The target, a bacterial EthD family reductase: MVKIVWLLKKADHLTDEQFKNWWLESHVPVARTAPGLRKYVVNFGRPDSFAGKPTFDCEWDGVAEQWFESDEALNAAYSRQVSSEIRADTMAHVARLERLIVEELEIPII

The starting design, a 75-residue minibinder: SAPLSPEQQRAIEAAREFVREFERLVEEGKQEEAEALVERAHAAGVISDAHAALERWVITRYFDKGEKNILLPGP

Co-folded model of the target and the binder:
């Protein structure tokens, strides 16, 4: 099992609602069909309220988590996802995109 | 949920046309033409700073590293 973490900063011209709708309604229906994809979690930033303090200035608006069956599955999925529509569409909705392939270690809670 | 404005929709369509031509040039082995297209599209505002940076990275992987099926990062 291989895990990828994606960090997204929404494009400046988008509202939070437009960014969320794009991701869930336009992008996910295509992205969720990637070969070898075993789990997919979308995370939107929430207002950070701590003891009445204002929200922290976080540069990221969203986090995607994707689990692929293997490194081979990941490589094949990306080759099949390369398309003019997906790539242009994604980059039209983000001001910044970062990717981290991670070693996931689950720590038991007692 | 509010749809994209006509201007936003036109901008996305222009970026899609750029990507189609860019991919064609890369697949045909036309590195200098692909590089020039990225810079023209960026200068014309057809693609964002983030998009231009991505396609420059794709050119490096394809032509300098020999990765024929270079993956596009996608969330």
């Amino acid at each position: 099992m291989v895990k990828i973490v994606w960090l997204l900063k929404k494009a400046d011209h988008l509202t939070d609602e437009q960014f969320k709708n794009w991701w869930l309604e336009s992008h996910v229906p295509v992205a969720r069909t990637a070969p070898g994809l075993r789990k997919y979690v979308v995370n939107f930033g929430r207002p950070d309220s701590f003891a009445g303090k204002p929200t922290f200035d976080c540069e990221w608006d969203g986090v995607a988590e994707q689990w692929f069956e293997s490194d081979e599955a990941l490589n094949a999925a990306y080759s099949r996802q390369v398309s003019s529509e997906i790539r242009a569409d994604t980059m039209a909705h983000v001001a910044r995109l970062e990717r981290l392939i991670v070693e996931e270690l689950e720590i038991p809670i007692i | 949920s509010a749809p994209l404005s006509p201007e936003q929709q036109r901008a996305i369509e222009a970026a899609r046309e750029f990507v189609r031509e860019f991919e064609r040039l890369v697949e045909e082995g036309k590195q200098e033409e692909a590089e020039a297209l990225v810079e023209r599209a960026h200068a014309a505002g057809v693609i964002s700073d983030a998009h231009a940076a991505l396609e420059r990275w794709v050119i490096t992987r394809y032509f300098d590293k020999g990765e024929k099926n270079i993956l596009l990062p996608g969330p």

The site centred on a target helix carrying Ser84, Arg87, Ala88, Asp89, Met91 and Ala92. The binder laid its first and third helices against this stretch, combining nonpolar packing with salt bridges, while its C-terminal tail reached into a pocket lined by the target's Trp6, Leu8, His27, Thr90 and Leu97. Every structure described here, and every gain, loss or lack of change in binding, was a computational estimate rather than a measurement. Each round mutated the best binder so far, called the reference, and was compared with it.

In round 1, Ser1 to His made no appreciable difference to predicted binding. The binder's N-terminal serine had rested against target Asn21 and hydrogen-bonded to it, whereas histidine bonded to target Glu25. Binder Arg20 also gained a salt bridge to target Glu85. The exchange appeared roughly even, and the starting design remained the reference.

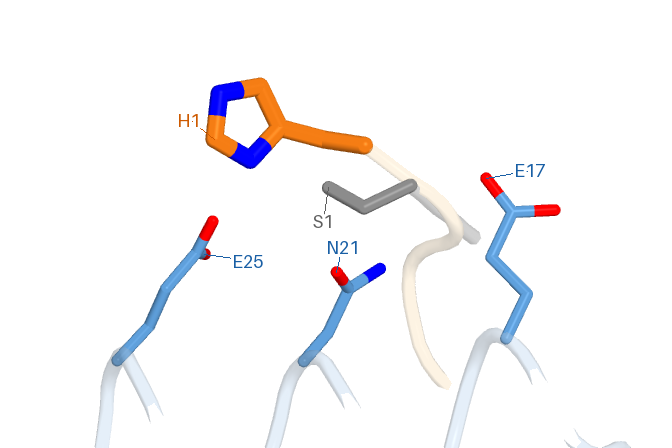
Ser1 to His near target Glu17, Asn21 and Glu25, with the old side chain in gray, the new one in orange and target residues in blue. The close-ups each come from a single predicted structure, whose polar contacts are dashed; the text follows the consensus of the predictions, so the two can differ.

Round 2 combined Ala15 to Asp with Leu71 to Thr, and predicted engagement with the target faded. Ala15, in the binder's first helix, had grazed target Ala88, and Leu71 in the tail had lain against target Tyr78 and Ser79. The variant could not be placed reliably. Either a charge facing a nonpolar surface or the loss of leucine's bulk could have been responsible, and neither mutation was kept.

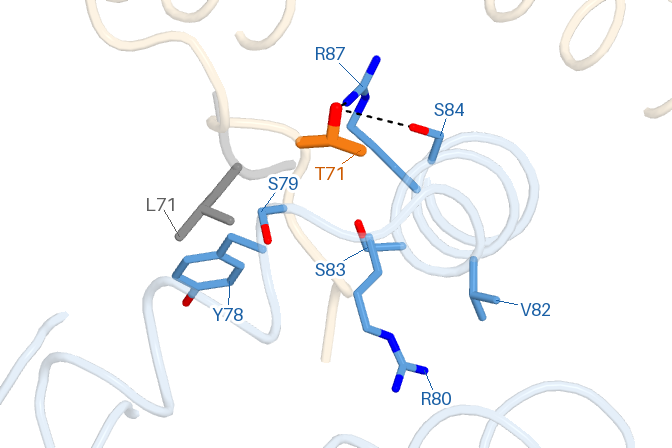
Leu71 to Thr, with target residues including Tyr78, Ser79 and Arg87.

Val19 to Asp, in round 3, was predicted to disfavor complex formation. The valine had projected from the first helix onto target Ser84 and Ala88, and with aspartate no dependable bound arrangement emerged. A carboxylate is costly to remove from water, and these small target residues probably offered little in return.

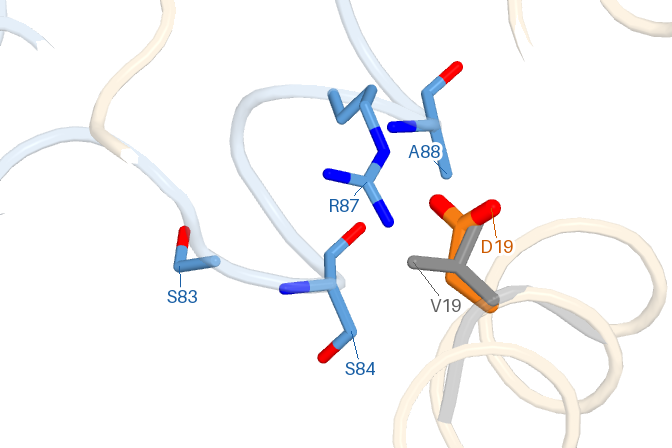
Val19 to Asp, overlaid on the earlier design's pose beside target Ser83, Ser84, Arg87 and Ala88.

With His51 to Phe in round 4, the binder was expected to bind much as before. This third-helix position kept its contact with target Met91 and extended to target Val94, Ala95 and Leu97. Binder Leu54, however, came away from target Arg87 and Met91. The larger ring may have gained its packing at its neighbor's expense, and histidine stayed.

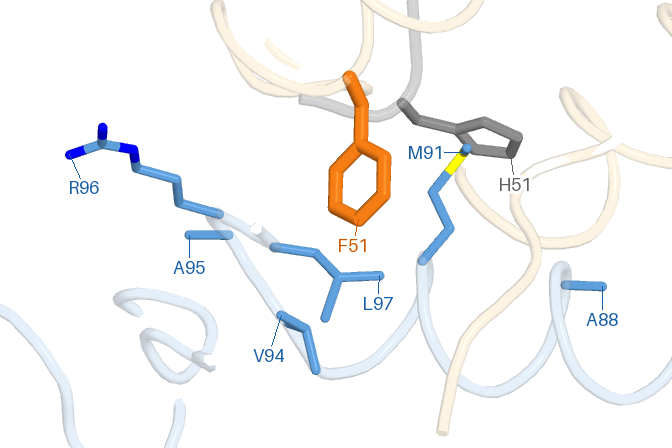
His51 to Phe, with target Met91 and the stretch from Val94 to Leu97.

In round 5, Val19 to Met left predicted binding about the same. Methionine covered target Ser84 and Ala88 as valine had, although the salt bridge from binder Glu23 to target Arg87 was lost. Set beside the aspartate result, this suggested that nonpolar character mattered more here than exact shape.

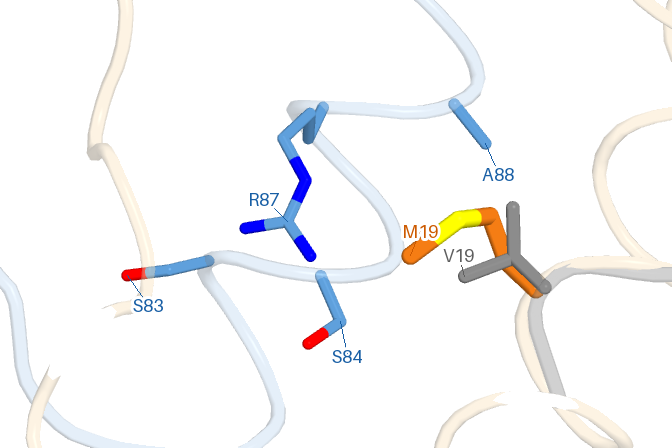
Val19 to Met beside target Ser83, Ser84, Arg87 and Ala88.

The Ile12 to Val variant of round 6 held steady in its modelled engagement. The shorter first-helix side chain still met target Ala92 and also reached target His93, while binder Glu23 gained a salt bridge to target Arg80. Losing a methyl group seemed tolerable in this pose, but the reference did not change.

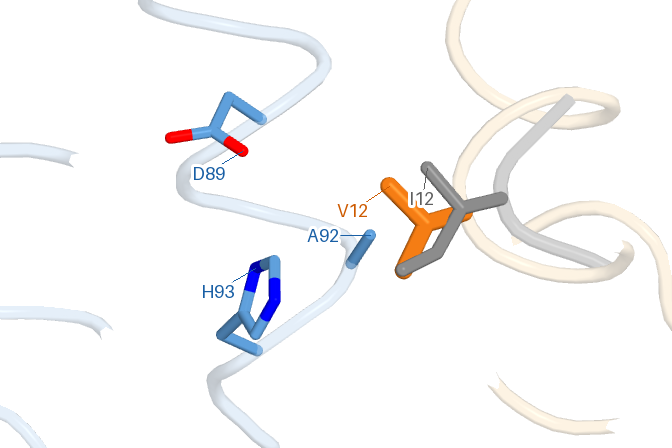
Ile12 to Val beside target Asp89, Ala92 and His93.

Round 7 paired Arg20 to Glu with Pro75 to Val, which together were predicted to favor complex formation. In the first helix, glutamate only brushed target Ser84, where arginine had packed. At the C-terminus, valine retained the contacts with target Trp6, Leu8, His27 and Leu97 and the backbone hydrogen bonds to target His27 and Tyr40, but not the one to Gln66. Binder Glu23 and Tyr62 picked up target Arg80. A freer tail or the altered charge might have helped, but the effects could not be separated. Both mutations entered the reference.

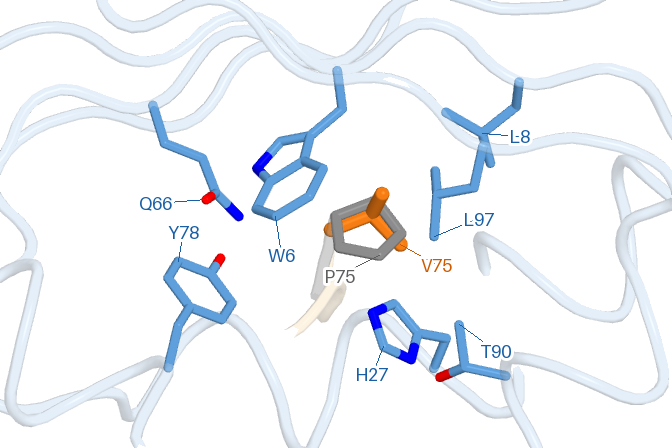
Pro75 to Val among target residues including Trp6, Leu8, His27 and Leu97.

With Leu54 to Arg in round 8, the binder was predicted to bind far more avidly. Leucine, in the third helix, had leaned on target Met91, while arginine made only glancing contact with target Leu97 and Glu98. The whole pose shifted: binder Arg16 and Val19 left target Ser84, binder Ser1 and Leu4 settled onto target Glu17 and Gln18, and binder Gln8 hydrogen-bonded to the backbone of target His13. The gain plausibly owed more to this reseating than to the arginine's own contacts. The mutation was carried forward.

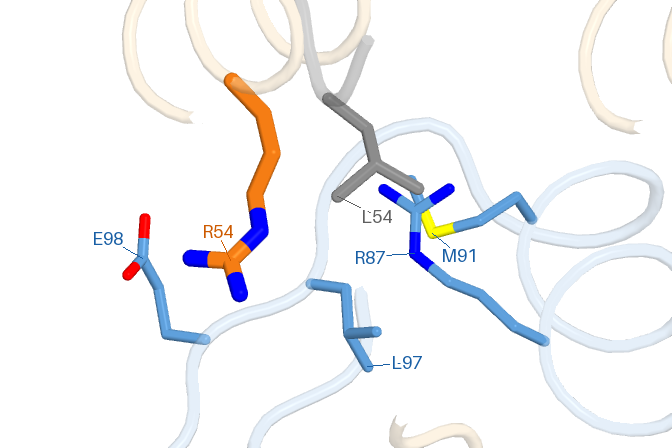
Leu54 to Arg, with target Arg87, Met91, Leu97 and Glu98.

In round 9, Ala50 to Gln with Leu71 to Tyr made predicted binding worse. Glutamine, in the third helix, kept alanine's contact with target Arg96 and added hydrogen bonds to target Glu98 and the Leu97 backbone. Tyrosine spread over target Asn75, Tyr78 and Ser79, where leucine had by now only skimmed target Arg87. Binder Pro73 lost its contact with target Tyr78. These mostly richer contacts did not explain the decline, and both mutations were dropped.

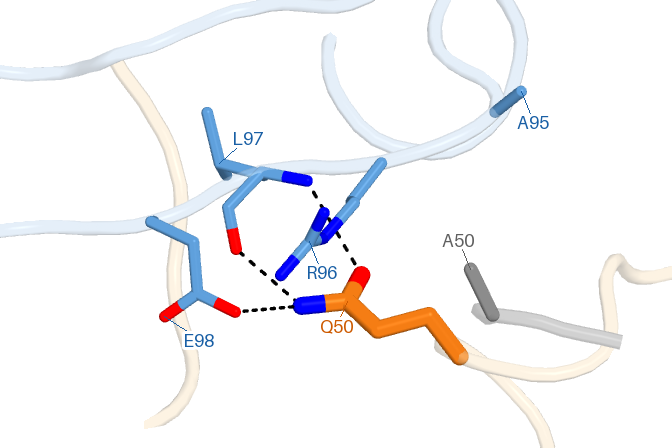
Ala50 to Gln beside target Ala95, Arg96, Leu97 and Glu98.

Round 10 brought Pro3 to His and Val58 to Gln, and computed engagement remained level. Position 3, in the binder's opening loop, bonded to target Gln18 through its backbone, so that link survived the change of side chain. In the third helix, glutamine exchanged valine's faint contact with target Arg87 for a hydrogen bond to target Arg80. Such bonds compete with water and often add little. Neither mutation was retained.

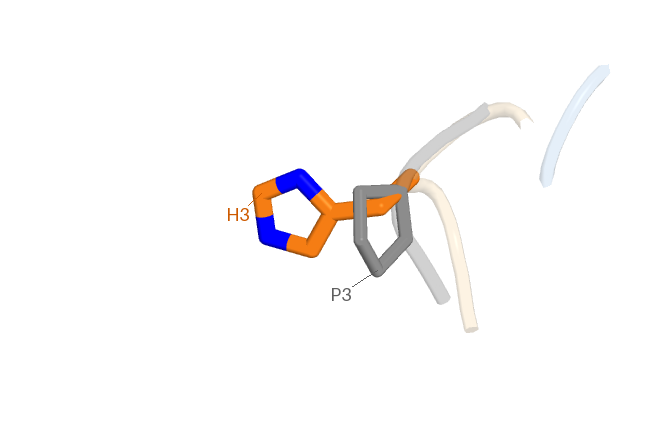
Pro3 to His, with no target residue near enough to be drawn.

Glu20 to Met, in round 11, was predicted to leave complex formation essentially unaffected. Methionine lay against target Glu85 and Ala88, whereas glutamate had hardly reached Ala88. The position seemed too peripheral for extra packing to matter, and glutamate stayed.

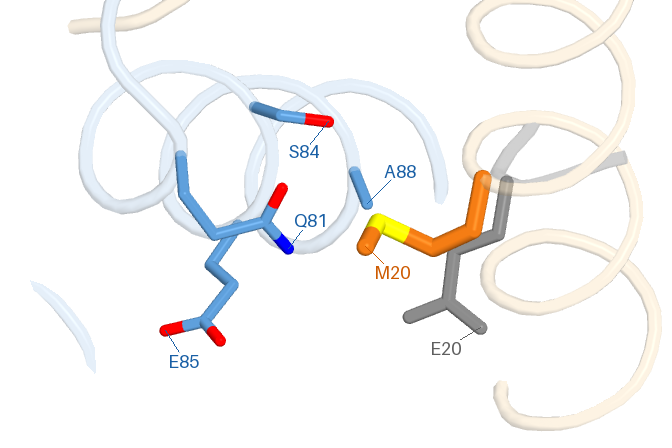
Glu20 to Met near target Gln81, Ser84, Glu85 and Ala88.

With Ala11 to Gly in round 12, the binder was expected to bind much less avidly. Alanine had sat against target His13. Glycine made no lasting contact, and neighboring binder Ile12 lost His13 as well. Because glycine also tends to destabilize helices, the large penalty may have reflected both a missing methyl group and a looser first helix.

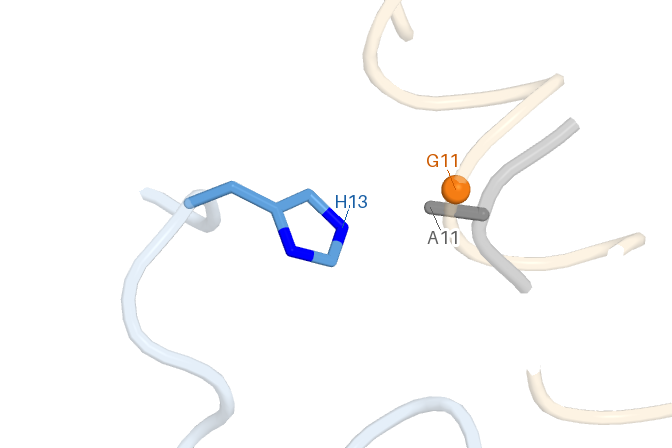
Ala11 to Gly beside target His13.

In round 13, Ala50 to Tyr made predicted binding far worse. Tyrosine kept the contact with target Arg96, packed against target Leu97 and bonded to its backbone, while binder Pro73 again parted from target Tyr78. The contacts alone did not account for so large a loss. One reading, consistent with the glutamine in round 9, was that a large residue here disturbed how the third helix sat against the target strand.

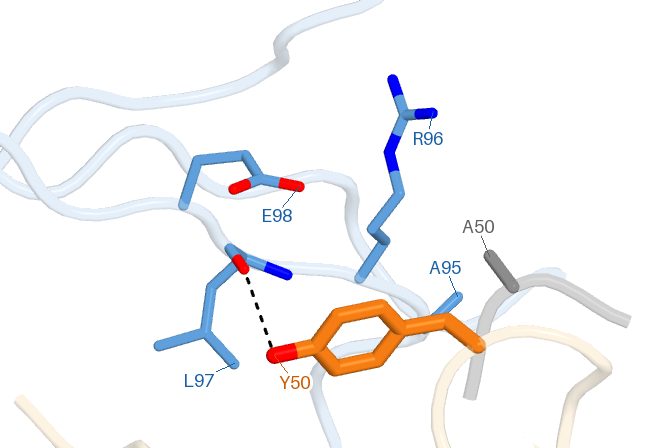
Ala50 to Tyr beside target Ala95, Arg96, Leu97 and Glu98.

The Pro73 to Gly variant of round 14 showed stronger predicted engagement. Proline had pressed against target Trp6 and Tyr78, whereas glycine only lightly touched these and target Ser83 and Arg87. Binder Val19 gained contact with target Met91. Since local packing diminished, the benefit may have come from backbone freedom that let the tail and helices settle together. Gly73 joined the reference.

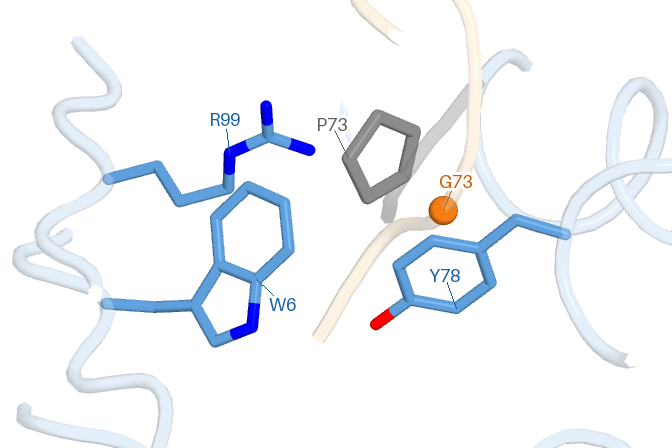
Pro73 to Gly, with target Trp6, Tyr78 and Arg99.

His51 to Met, in round 15, was computed to disfavor complex formation. Methionine met target Met91 just as histidine had, but binder Arg54 lost the hydrogen bond that it made in this reference to the backbone of target Leu97. His51 lay about one helical turn from Arg54 and may have helped to position it.

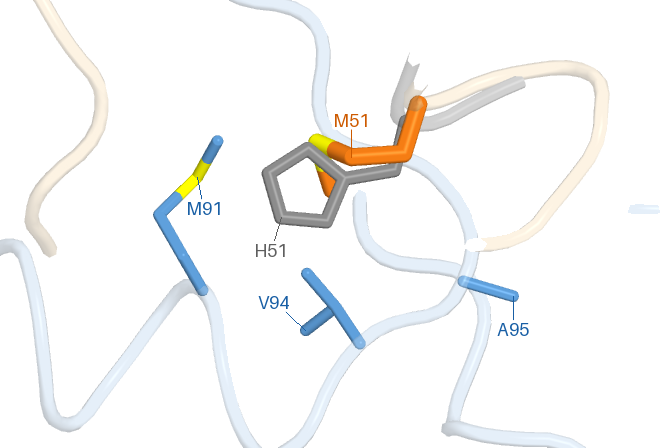
His51 to Met beside target Met91, Val94 and Ala95.

With Ile12 to Leu in round 16, the binder was predicted to hold the target far less tightly. Leucine preserved the contacts with target His13 and His93 and added target Ala92, yet the backbone of binder Val75 lost its hydrogen bond to target Thr90. Moving the side chain's branch point may have nudged the whole binder, though the contacts left the size of the loss unexplained.

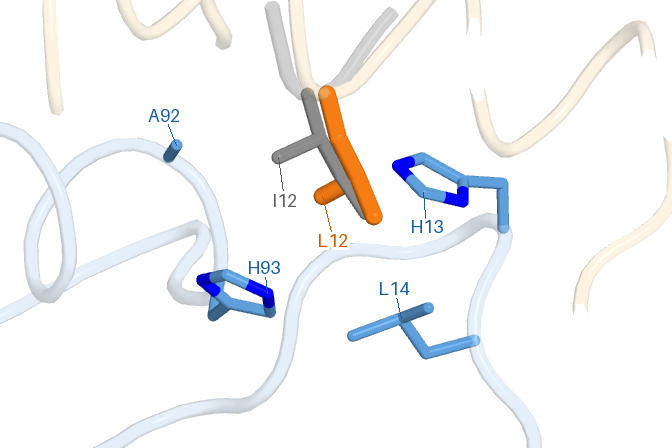
Ile12 to Leu among target His13, Leu14, Ala92 and His93.

In round 17, Ala11 to Lys with His51 to Asn weakened predicted binding. Lysine lay along target His13, which alanine only grazed in this reference. Asparagine kept the contact with target Met91 and bonded to the backbone of target Val94. Meanwhile binder Arg54 lost its bond to target Leu97, and binder Val75 its bond to target Thr90. Neither mutation could be blamed alone, although the change at Arg54 echoed round 15.

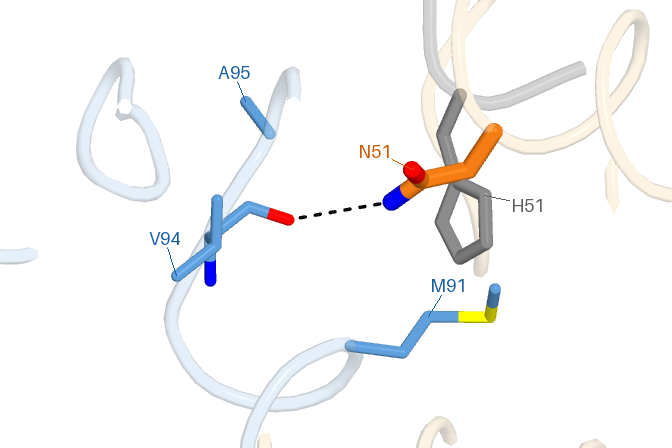
His51 to Asn beside target Met91, Val94 and Ala95.

Round 18 combined Ile12 to Val with His51 to Asn, and modelled engagement declined. Valine held target His93 but no longer reached target His13. Asparagine again bonded to the target's Val94 backbone, and binder Arg54 again let go of target Leu97. Valine had been neutral in round 6, but that was before the pose shifted, so it could not be assumed harmless here.

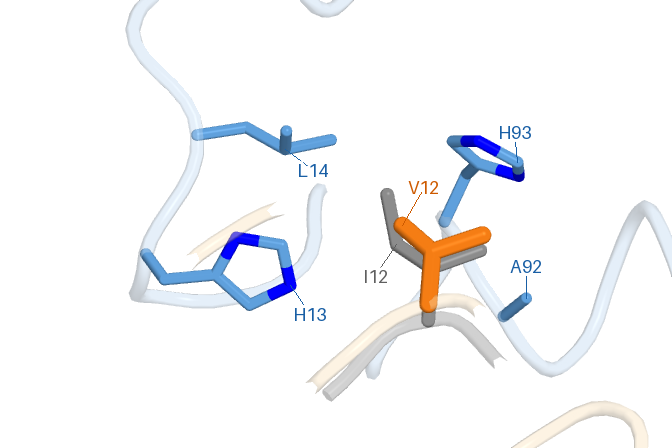
Ile12 to Val among target His13, Leu14, Ala92 and His93.

His51 to Tyr, in round 19, was predicted to disfavor complex formation strongly. Contact with target Met91 persisted, but binder Arg54 lost its bond to the target's Leu97 backbone, and binder Val75 its packing against target Thr90. The similar phenylalanine had been tolerated when position 54 was still leucine, so either tyrosine's hydroxyl or a large ring in the later pose may have been the difficulty.

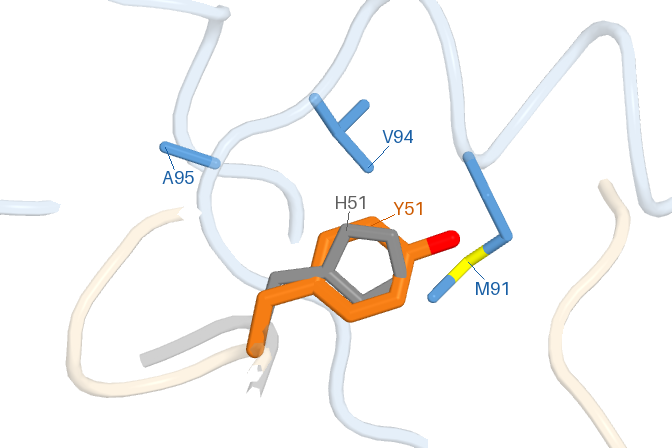
His51 to Tyr beside target Met91, Val94 and Ala95.

The best design overall was the reference from round 14, which carried Arg20 to Glu, Leu54 to Arg, Pro73 to Gly and Pro75 to Val. It was predicted to bind far better than the starting design, and its interface was modelled with confidence.

Its sequence: SAPLSPEQQRAIEAAREFVEEFERLVEEGKQEEAEALVERAHAAGVISDAHAARERWVITRYFDKGEKNILLGGV

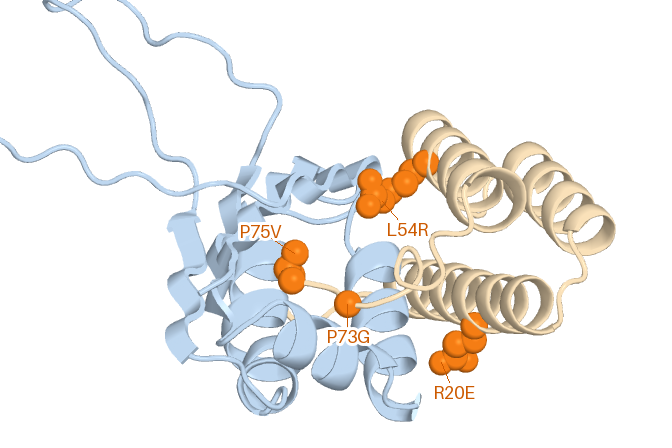
The whole final complex, with the target in pale blue, the binder in pale orange and the side chains that differ from the start as orange spheres.

Along the binder's first helix, the predictions favored a close fit of small and medium nonpolar side chains: Ala11 near target His13, Ile12 against target His13 and His93, Ala15 on target Ala92, and Val19 on target Ala88 and Met91. Polar contacts flanked them, with binder Gln8 bonded to target His13 and Gln18, binder Arg16 paired with target Asp89, and binder Glu23 and the third helix's Glu55 paired with target Arg87.

In the third helix, they favored a small alanine at 50, histidine at 51 against target Met91, and above all arginine at 54. In the final model this arginine bonded to the target's Leu97 backbone and formed a salt bridge with target Glu98, despite lying near the like charges of target Arg87 and Arg99. In the tail, the preferred arrangement had Leu72 on target Tyr78 and Ser79, a flexible glycine at 73, and a nonpolar terminal residue in the pocket at target Trp6 and Leu8, although valine there was introduced only as part of a pair.

The predictions argued against glycine at binder position 11, leucine at 12, aspartate at 19, bulk at 50, and each replacement tried for His51 once Arg54 was present. Added contacts were a poor guide to predicted binding on this target, and the favored designs appeared to be those that let both helices and the tail sit comfortably at once.